Substitutions in an antibody Fv against a DUF503 protein

The target was a DUF503 domain-containing protein from Actinomycetota: MLTAELFFPENGSLKGKRMYLRRIRDQVTRHHGASFAEVGHQDLWQRSRVVLAVAASDLQVLEQAFDRLRAYLDSQEWVLTSCVTEVVDVDG

The starting Fv, numbered sequentially along each chain, was: VH: EVTLKESGPALVKPTQTLTLTCTFSGFSLPIELVSGGWIRQPPGKALEWLANIFPKDKKYYNPSLKNRLTISKDTSKNQVVLTMTNMDPVDTATYYCARIFLGAYDVWGQGTMVTVSS VL: DIQMTQSPSSLSASVGDRVTITCLASEDISTLLAWYQQKPGKAPKLLIYAADELESGVPSRFSGSGSGTDYTLTISSLQPEDFATYYCQQYDDYPRTFGGGTKVEIK

Modelled complex:
């Protein structure tokens, strides 16, 4: 899974943040096969912590998916302040 | 309220380099945190995207202009700057700067007309 | 590159008419579409973002709809100040691309 910290410099409302988060959710689910959740800073207008989860049977496919997700998050009008990936092997 | 104003020459000769500036006013954050772009419109024609710039100096260019474009920020003057090399009469257009918010261009400058002629 | 095909290229309408403008994307743009209004000699003005979200200060007679590749701008009751050129623009992918425009004229 990928955990990202986002900063929205111009945002002055919860509506604005929800529009950013909707765009991220739609993009990562449709084009990257990832699940999305906001896991931190839910009450802050300018910050969000999000988790993107991807499942794969091949580590190289998984790492390529994380590279594409990171590239997407880092290419937008928000600031990606941290991005941490974690692989959980569910025994197999 | 954020307002934007384009500045630059009205007339440029073929082969010369065009430099346009976009001055942000009413913006409370450092220009480094501003997301903006440049769009042009030839007389009587549709809008054409040129370039975007984001925080952490991330830049995107219209590939049809074959590396003729450079977008940057001038932090000392609170400006976004566009440079376009090797100007040609077909580049005659009104040039707009705009702010990016929620993905769209929500605030535009008034535009500056640039004529490329001998 | 995502091509935006806007139709019609022009239309004539009377005050009070319902006006519909369409924009077709060459691939799925996930509702990442904006509509702009431009009057002669003026900069474009944002009307709608995210396909259906009305920009602050824009009259409620403007609405947007669509998903996937097919998007529509509707003016429910055309007013004299609505005679302008309208552009769609996608912001799903680079390069950013605009439709060719729709000129709405008084008849």
């Amino acid at each position: 899974m990928l955990t990202a910290e986002l900063f929205f410099p111009e945002n002055g409302s919860l509506k604005g943040k929800r529009m950013y988060l909707r765009r991220i959710r739609d993009q990562v689910t449709r084009h990257h096969g990832a699940s999305f959740a906001e896991v931190g800073h839910q009450d802050l207008w300018q910050r969000s912590r999000v988790v993107l989860a991807v499942a794969a049977s091949d580590l190289q496919v998984l790492e390529q998916a994380f590279d594409r997700l990171r590239a997407y998050l880092d290419s937008q009008e928000w600031v990606l302040t941290s991005c941490v990936t974690e692989v959980v092997d569910v025994d197999g | 309220e954020v307002t934007l104003k384009e500045s630059g020459p009205a007339l440029v000769k073929p082969t010369q380099t065009l430099t346009l500036t976009c001055t942000f006013s009413g913006f409370s954050l450092p220009i480094e945190l501003v997301s903006g772009g440049w769009i042009r419109q030839p007389p009587g024609k549709a809008l054409e995207w040129l370039a975007n710039i984001f925080p952490k100096d991330k830049k995107y260019y219209n590939p049809s202009l074959k590396n003729r474009l450079t977008i940057s920020k001038d932090t000392s003057k609170n400006q976004v700057v566009l440079t376009m090399t090797n100007m040609d009469p077909v580049d005659t257009a009104t040039y707009y700067c705009a702010r990016i918010f929620l993905g769209a261009y929500d605030v535009w400058g008034q535009g500056t007309m640039v004529t490329v002629s001998s | 590159d995502i091509q935006m095909t806007q139709s019609p290229s022009s239309l004539s309408a009377s005050v009070g008419d319902r006006v519909t403008i369409t924009c077709l994307a060459s691939e799925d743009i996930s509702t990442l579409l904006a509509w702009y209004q431009q009057k002669p000699g003026k900069a474009p003005k944002l009307l709608i973002y995210a396909a259906d979200e009305l920009e602050s200060g824009v009259p409620s007679r403007f609405s947007g709809s669509g998903s996937g590749t097919d998007y529509t701008l509707t003016i429910s009751s055309l007013q004299p100040e609505d005679f302008a050129t309208y552009y769609c623009q996608q912001y799903d992918d680079y390069p950013r691309t605009f439709g060719g425009g729709t000129k709405v004229e008084i008849k």

All structures and effects on binding described here were predicted by computation, not measured in a laboratory.

The first trial combined heavy-chain F54->P, K58->A, Y60->R and G103->R. The original residues held target D74 through E77, with K58 salt-bridging D74 and the G103 backbone hydrogen-bonding to E77. The set was predicted to be a large setback, so the starting design remained the reference. No reliable binding arrangement emerged, and no single substitution could be blamed.

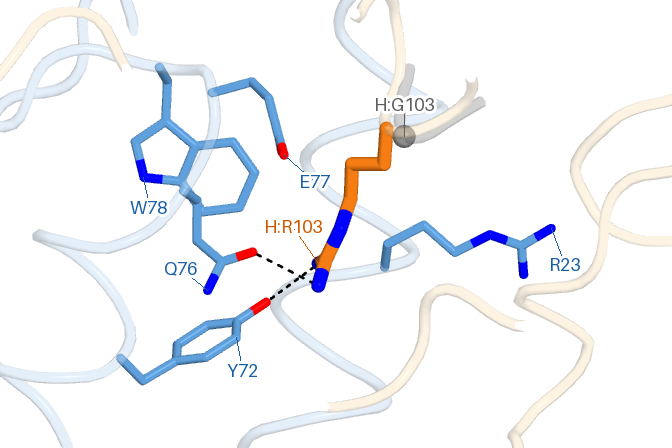
Heavy-chain G103->R near target R23, E77 and W78, with the old residue gray, the new orange and the target's residues blue. Dashes in these pictures mark polar contacts in a single prediction; the discussion ignores those that don't recur across predictions.

Heavy-chain S35->E replaced a serine that grazed target E77. The Fv was now expected to bind far less readily and could not be placed with confidence. A longer, acidic side chain may have crowded and repelled that glutamate.

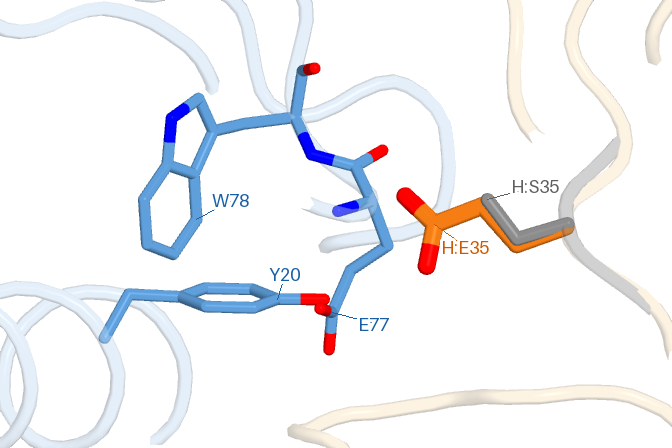
Heavy-chain S35->E, laid onto the earlier design's pose, near target Y20, E77 and W78.

Heavy-chain P55->I changed a proline resting against target V79. It made predicted binding much worse, leaving the complex uncertain. The proline ring may have been needed to shape CDR-H2.

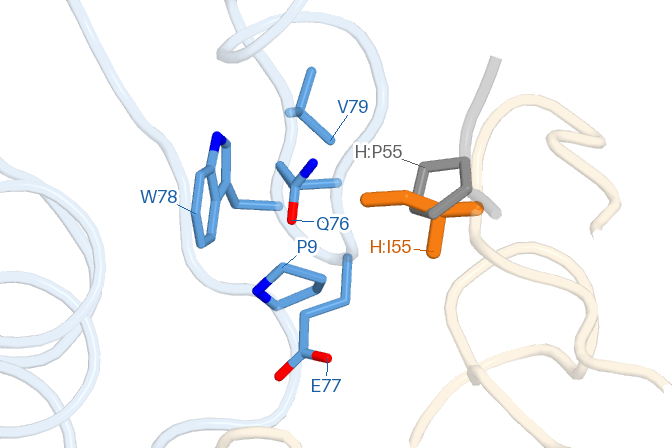
Heavy-chain P55->I near target E77 and V79.

Light-chain D28->E lengthened an acid salt-bridged to target R30. The variant's modelled binding paralleled that of the reference, which was retained. The glutamate only brushed R30, suggesting that the bridge contributed little.

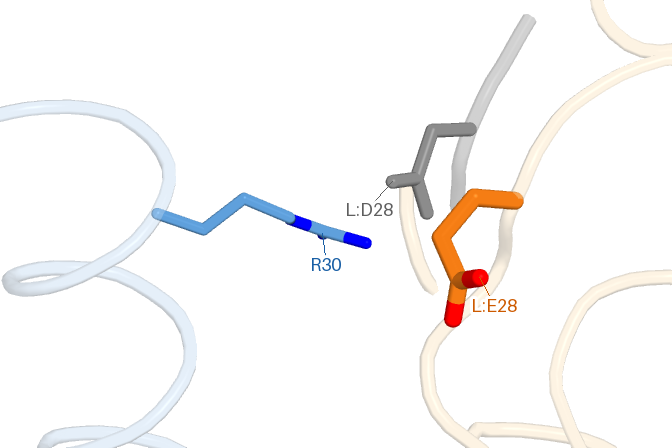
Light-chain D28->E beside target R30.

Heavy-chain L33->M altered a leucine lying against target F7 and P9. Computationally it was a wash. Methionine touched target P9 and V79, apparently trading one hydrophobic contact for another.

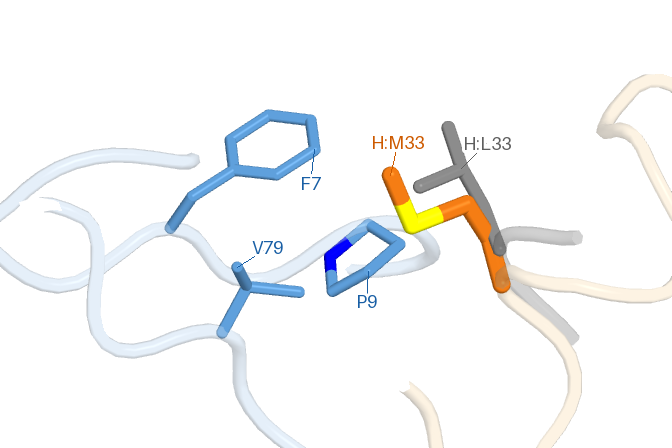
Heavy-chain L33->M with target F7, P9 and V79.

Light-chain D28->N neutralized the aspartate paired with target R30. The Fv was predicted to bind about as before. Asparagine made only marginal contact with R30, again implying a dispensable salt bridge.

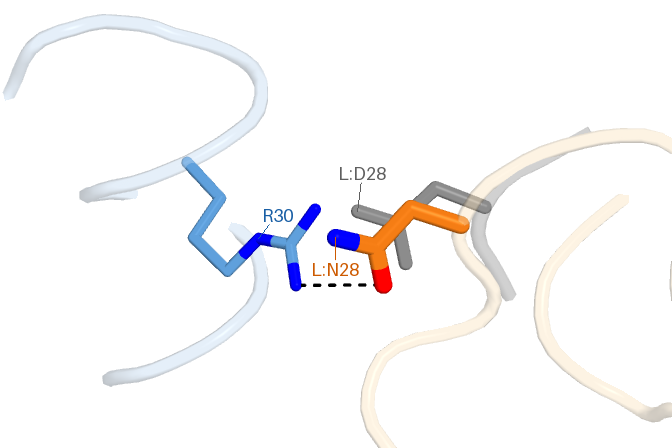
Light-chain D28->N beside target R30.

Light-chain D52->K reversed a CDR-L2 charge that had no consistent target contact. It made little difference to computed binding. The lysine sat near the like charge of target R22, perhaps flexible and solvated enough to tolerate it.

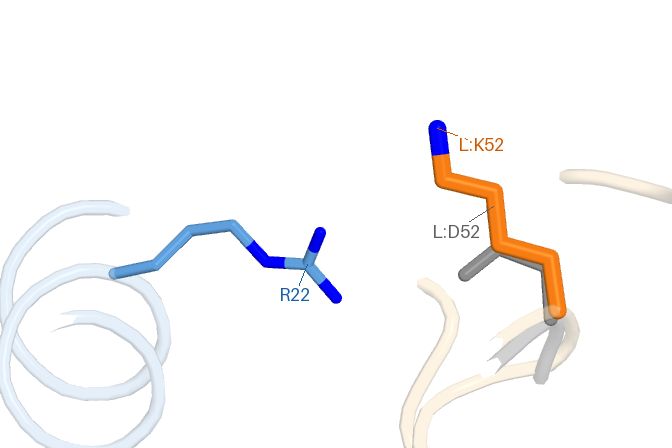
Light-chain D52->K beside target R22.

Heavy-chain L29->I, F54->N, P55->S and G103->Q came together. L29 had touched target P9 and E10, while the others covered target Q76, E77 and V79. Predicted binding fell far short of the reference, with no dependable pose. Both combinations so far had replaced heavy-chain F54 and G103, hinting that aromatic packing or a compact glycine mattered near target E77, although losing the proline might alone have sufficed.

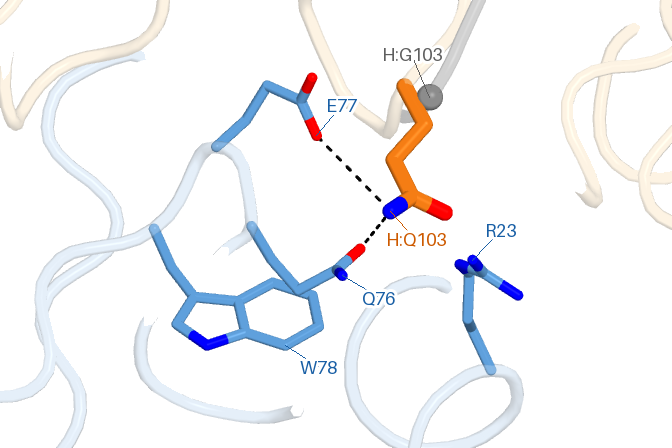
Heavy-chain G103->Q near target R23, Q76 and E77.

Heavy-chain S35->R put a positive charge where serine skimmed target E77. The prediction was a large setback, without a trustworthy complex. Since both charges had fared badly here, size was the likelier problem.

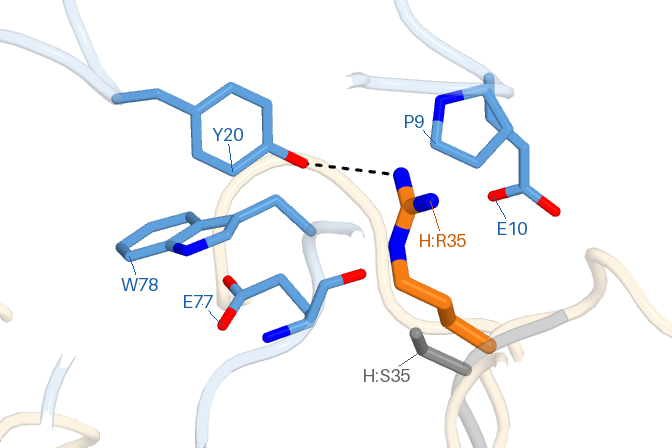
Heavy-chain S35->R near target E10, E77 and W78.

Heavy-chain F27->T removed a CDR-H1 ring that leaned on target E10. The Fv was now expected to bind more readily and became the reference. Threonine made no lasting target contact, while heavy-chain P55 gained packing against target E77 and heavy-chain K58 lost its hydrogen bond to the target Q76 backbone. Those shifts had also accompanied neutral substitutions, so the contacts did not explain the gain.

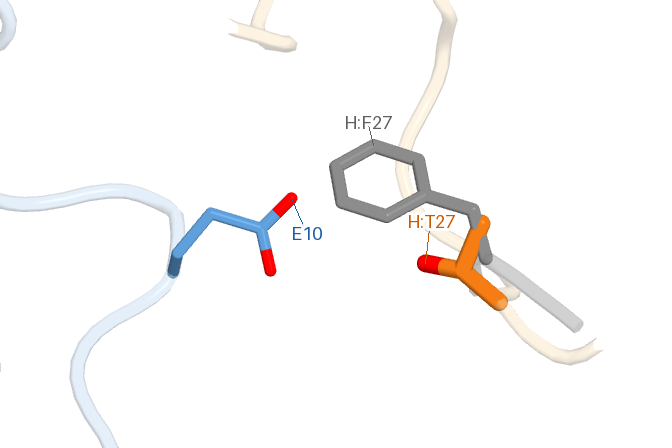
Heavy-chain F27->T beside target E10.

Heavy-chain L29->R replaced the leucine against target P9 and E10. It made modelled binding worse and was dropped. Arginine kept that packing and hydrogen-bonded to target Q46 and the P9 backbone, but heavy-chain K56 lost its salt bridge to target D74, and heavy-chain P55 its contact with target E77. These losses may have outweighed the new bonds.

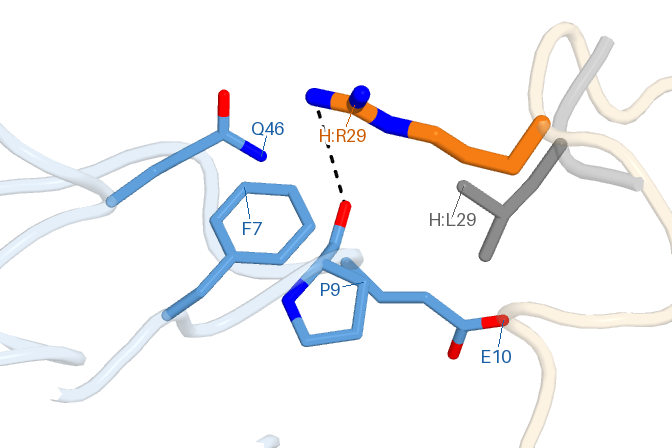
Heavy-chain L29->R with target P9, E10 and Q46.

The next trial joined heavy-chain L29->I, I100->T and L102->V with light-chain Y91->D. L29 had touched target P9 and E10, and L102 target G16, Y20 and E77, whereas I100 and Y91 scarcely reached target E77 and R23, respectively. The variant outperformed the reference in predicted binding and replaced it. Heavy-chain T100 hydrogen-bonded to target E77, and light-chain D91 salt-bridged target R23. Heavy-chain V102 nestled against target M19, Y20 and R23, and heavy-chain I29 retained target E10. Giving two charged target residues polar partners plausibly helped, but this trial could not apportion the credit.

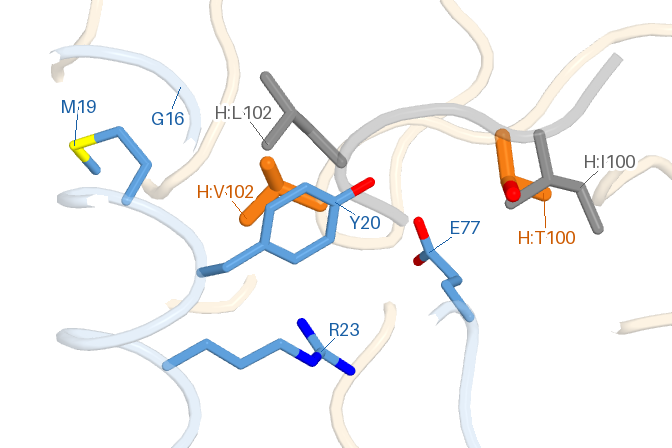
Heavy-chain L102->V and I100->T with target M19, Y20, R23 and E77.

Light-chain S30->G removed a side chain that hydrogen-bonded to and lay against target R30. This was predicted to be a large improvement and became the reference. Glycine itself hardly met the target, but the backbone of neighboring light-chain T31 gained a hydrogen bond to target D26. Farther away, heavy-chain Y60 bonded to target S75 and heavy-chain I29 reached target P9. Glycine's small size and backbone freedom may have let CDR-L1 settle better against the target helix.

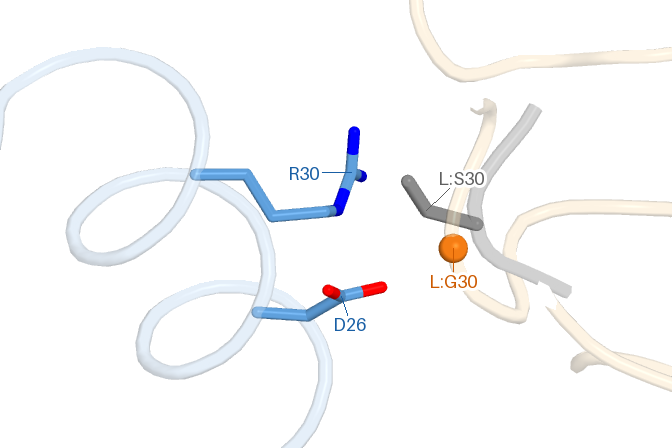
Light-chain S30->G with target D26 and R30.

Light-chain R96->Y replaced a positive charge close to target R23. The Fv was expected to bind as before, and the reference stood. Tyrosine and the heavy-chain V102 backbone both gained hydrogen bonds to R23. Why this friendlier chemistry brought no benefit was unclear; perhaps light-chain D91 already offset the repulsion.

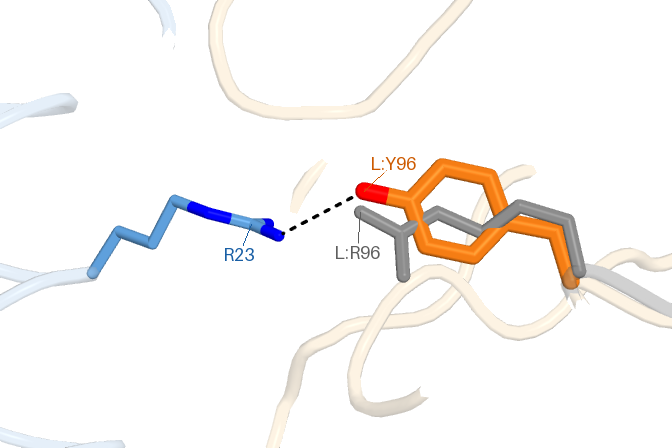
Light-chain R96->Y beside target R23.

Light-chain T31->Q changed the residue whose backbone bonded to target D26. It weakened predicted binding and was not kept. Glutamine bonded to target R22 instead, and light-chain D92 ended up near the like charge of target D26. Both changes suggested a less favorable seating on the helix.

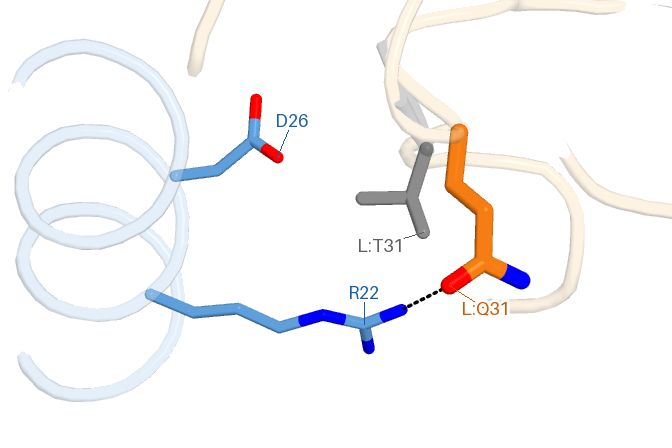
Light-chain T31->Q with target R22 and D26.

Heavy-chain K58->T shortened a lysine that by now only rested against target S75. The variant's computed binding matched that of the reference, which stayed. Threonine preserved the contact, so the charge seemed unnecessary.

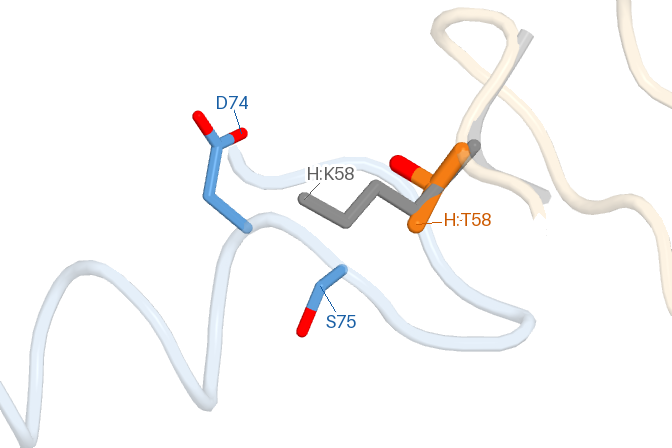
Heavy-chain K58->T with target D74 and S75.

Heavy-chain S35->T added a methyl group to the serine now packed against target E77. The prediction was a wash, and serine was retained. Threonine made the same contact, consistent with a site that accommodated small side chains but not long ones.

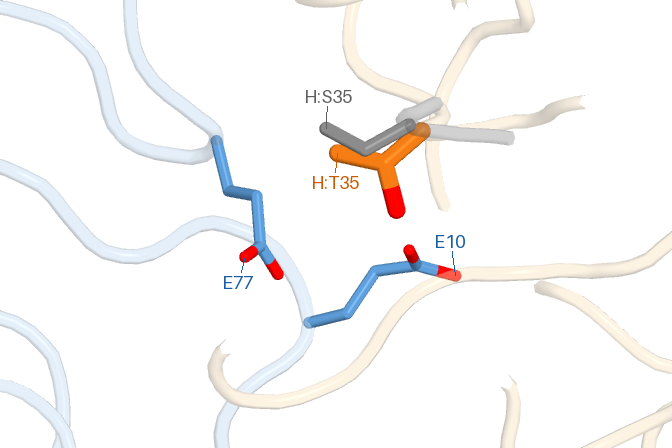
Heavy-chain S35->T with target E10 and E77.

Heavy-chain V102->L restored the original leucine where valine touched target M19, Y20 and R23 and bonded through its backbone to target E77. The Fv was now predicted to bind less readily. Leucine exchanged the R23 packing for a backbone hydrogen bond. Heavy-chain Y60 lost its bond to the target S75 backbone, heavy-chain F101 its packing against target G16, and light-chain T31 its bond to target D26. The larger residue may have wedged the surfaces apart, which suggested that valine had contributed to the earlier combined gain.

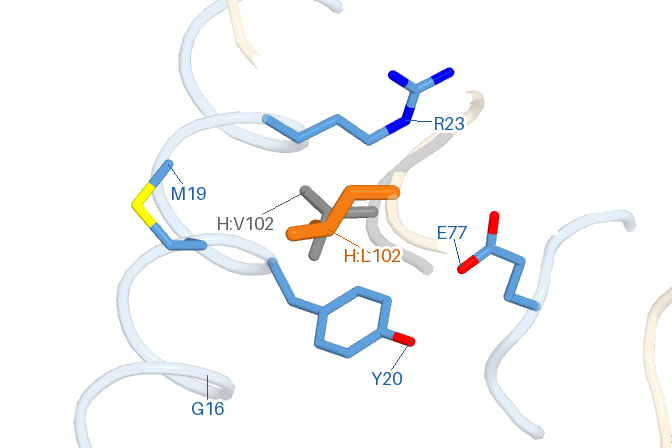
Heavy-chain V102->L with target G16, M19, Y20 and R23.

The best design carried heavy-chain F27->T, L29->I, I100->T and L102->V with light-chain S30->G and Y91->D. Its interface was modelled with confidence, and it was predicted to bind far better than the starting Fv: VH: EVTLKESGPALVKPTQTLTLTCTFSGTSIPIELVSGGWIRQPPGKALEWLANIFPKDKKYYNPSLKNRLTISKDTSKNQVVLTMTNMDPVDTATYYCARTFVGAYDVWGQGTMVTVSS VL: DIQMTQSPSSLSASVGDRVTITCLASEDIGTLLAWYQQKPGKAPKLLIYAADELESGVPSRFSGSGSGTDYTLTISSLQPEDFATYYCQQDDDYPRTFGGGTKVEIK

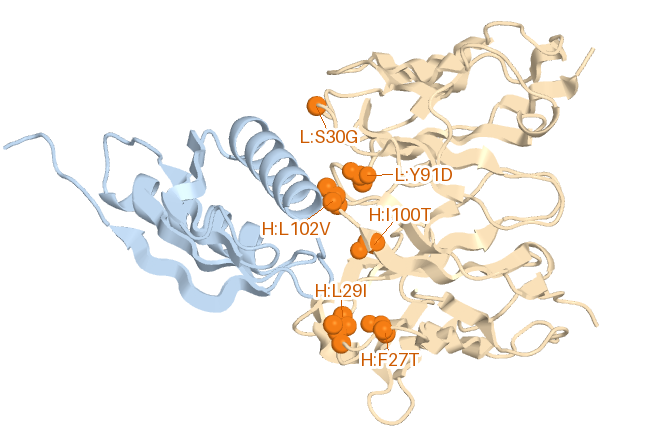
The whole final complex, with the target pale blue, the Fv pale orange and side chains differing from the start as orange spheres.

Overall, the predictions favored a compact CDR-H3 spanning target E77 and the helix bearing M19, Y20 and R23. In the heavy chain, that meant valine over leucine at 102, accompanied by a hydrogen-bonding threonine at 100 and glycine at 103, neither tested alone. Heavy-chain F54, P55 and Y60 covered the target's S75 to V79 stretch, and hydrophobic heavy-chain residues at 29 and 33 met target P9. Heavy-chain K56 and R99 paired with target D74 and E10, and threonine was preferred to phenylalanine at heavy-chain 27.

The favored light chain answered target K15, R22, R23 and R30 with acids at 52, 53, 91 and 92, although reversing the charge at 52 had been neutral in the starting design. It also used glycine at 30 and threonine at 31, in a loop that held the target helix through backbone hydrogen bonds.

The predictions disfavored long charged residues at heavy-chain 35, arginine at heavy-chain 29, isoleucine for heavy-chain P55 and glutamine at light-chain 31, while tolerating the changes tried at light-chain 28 and 96 and threonine at heavy-chain 58. Close fit with small side chains appeared to count for more than an extra hydrogen bond from a long one.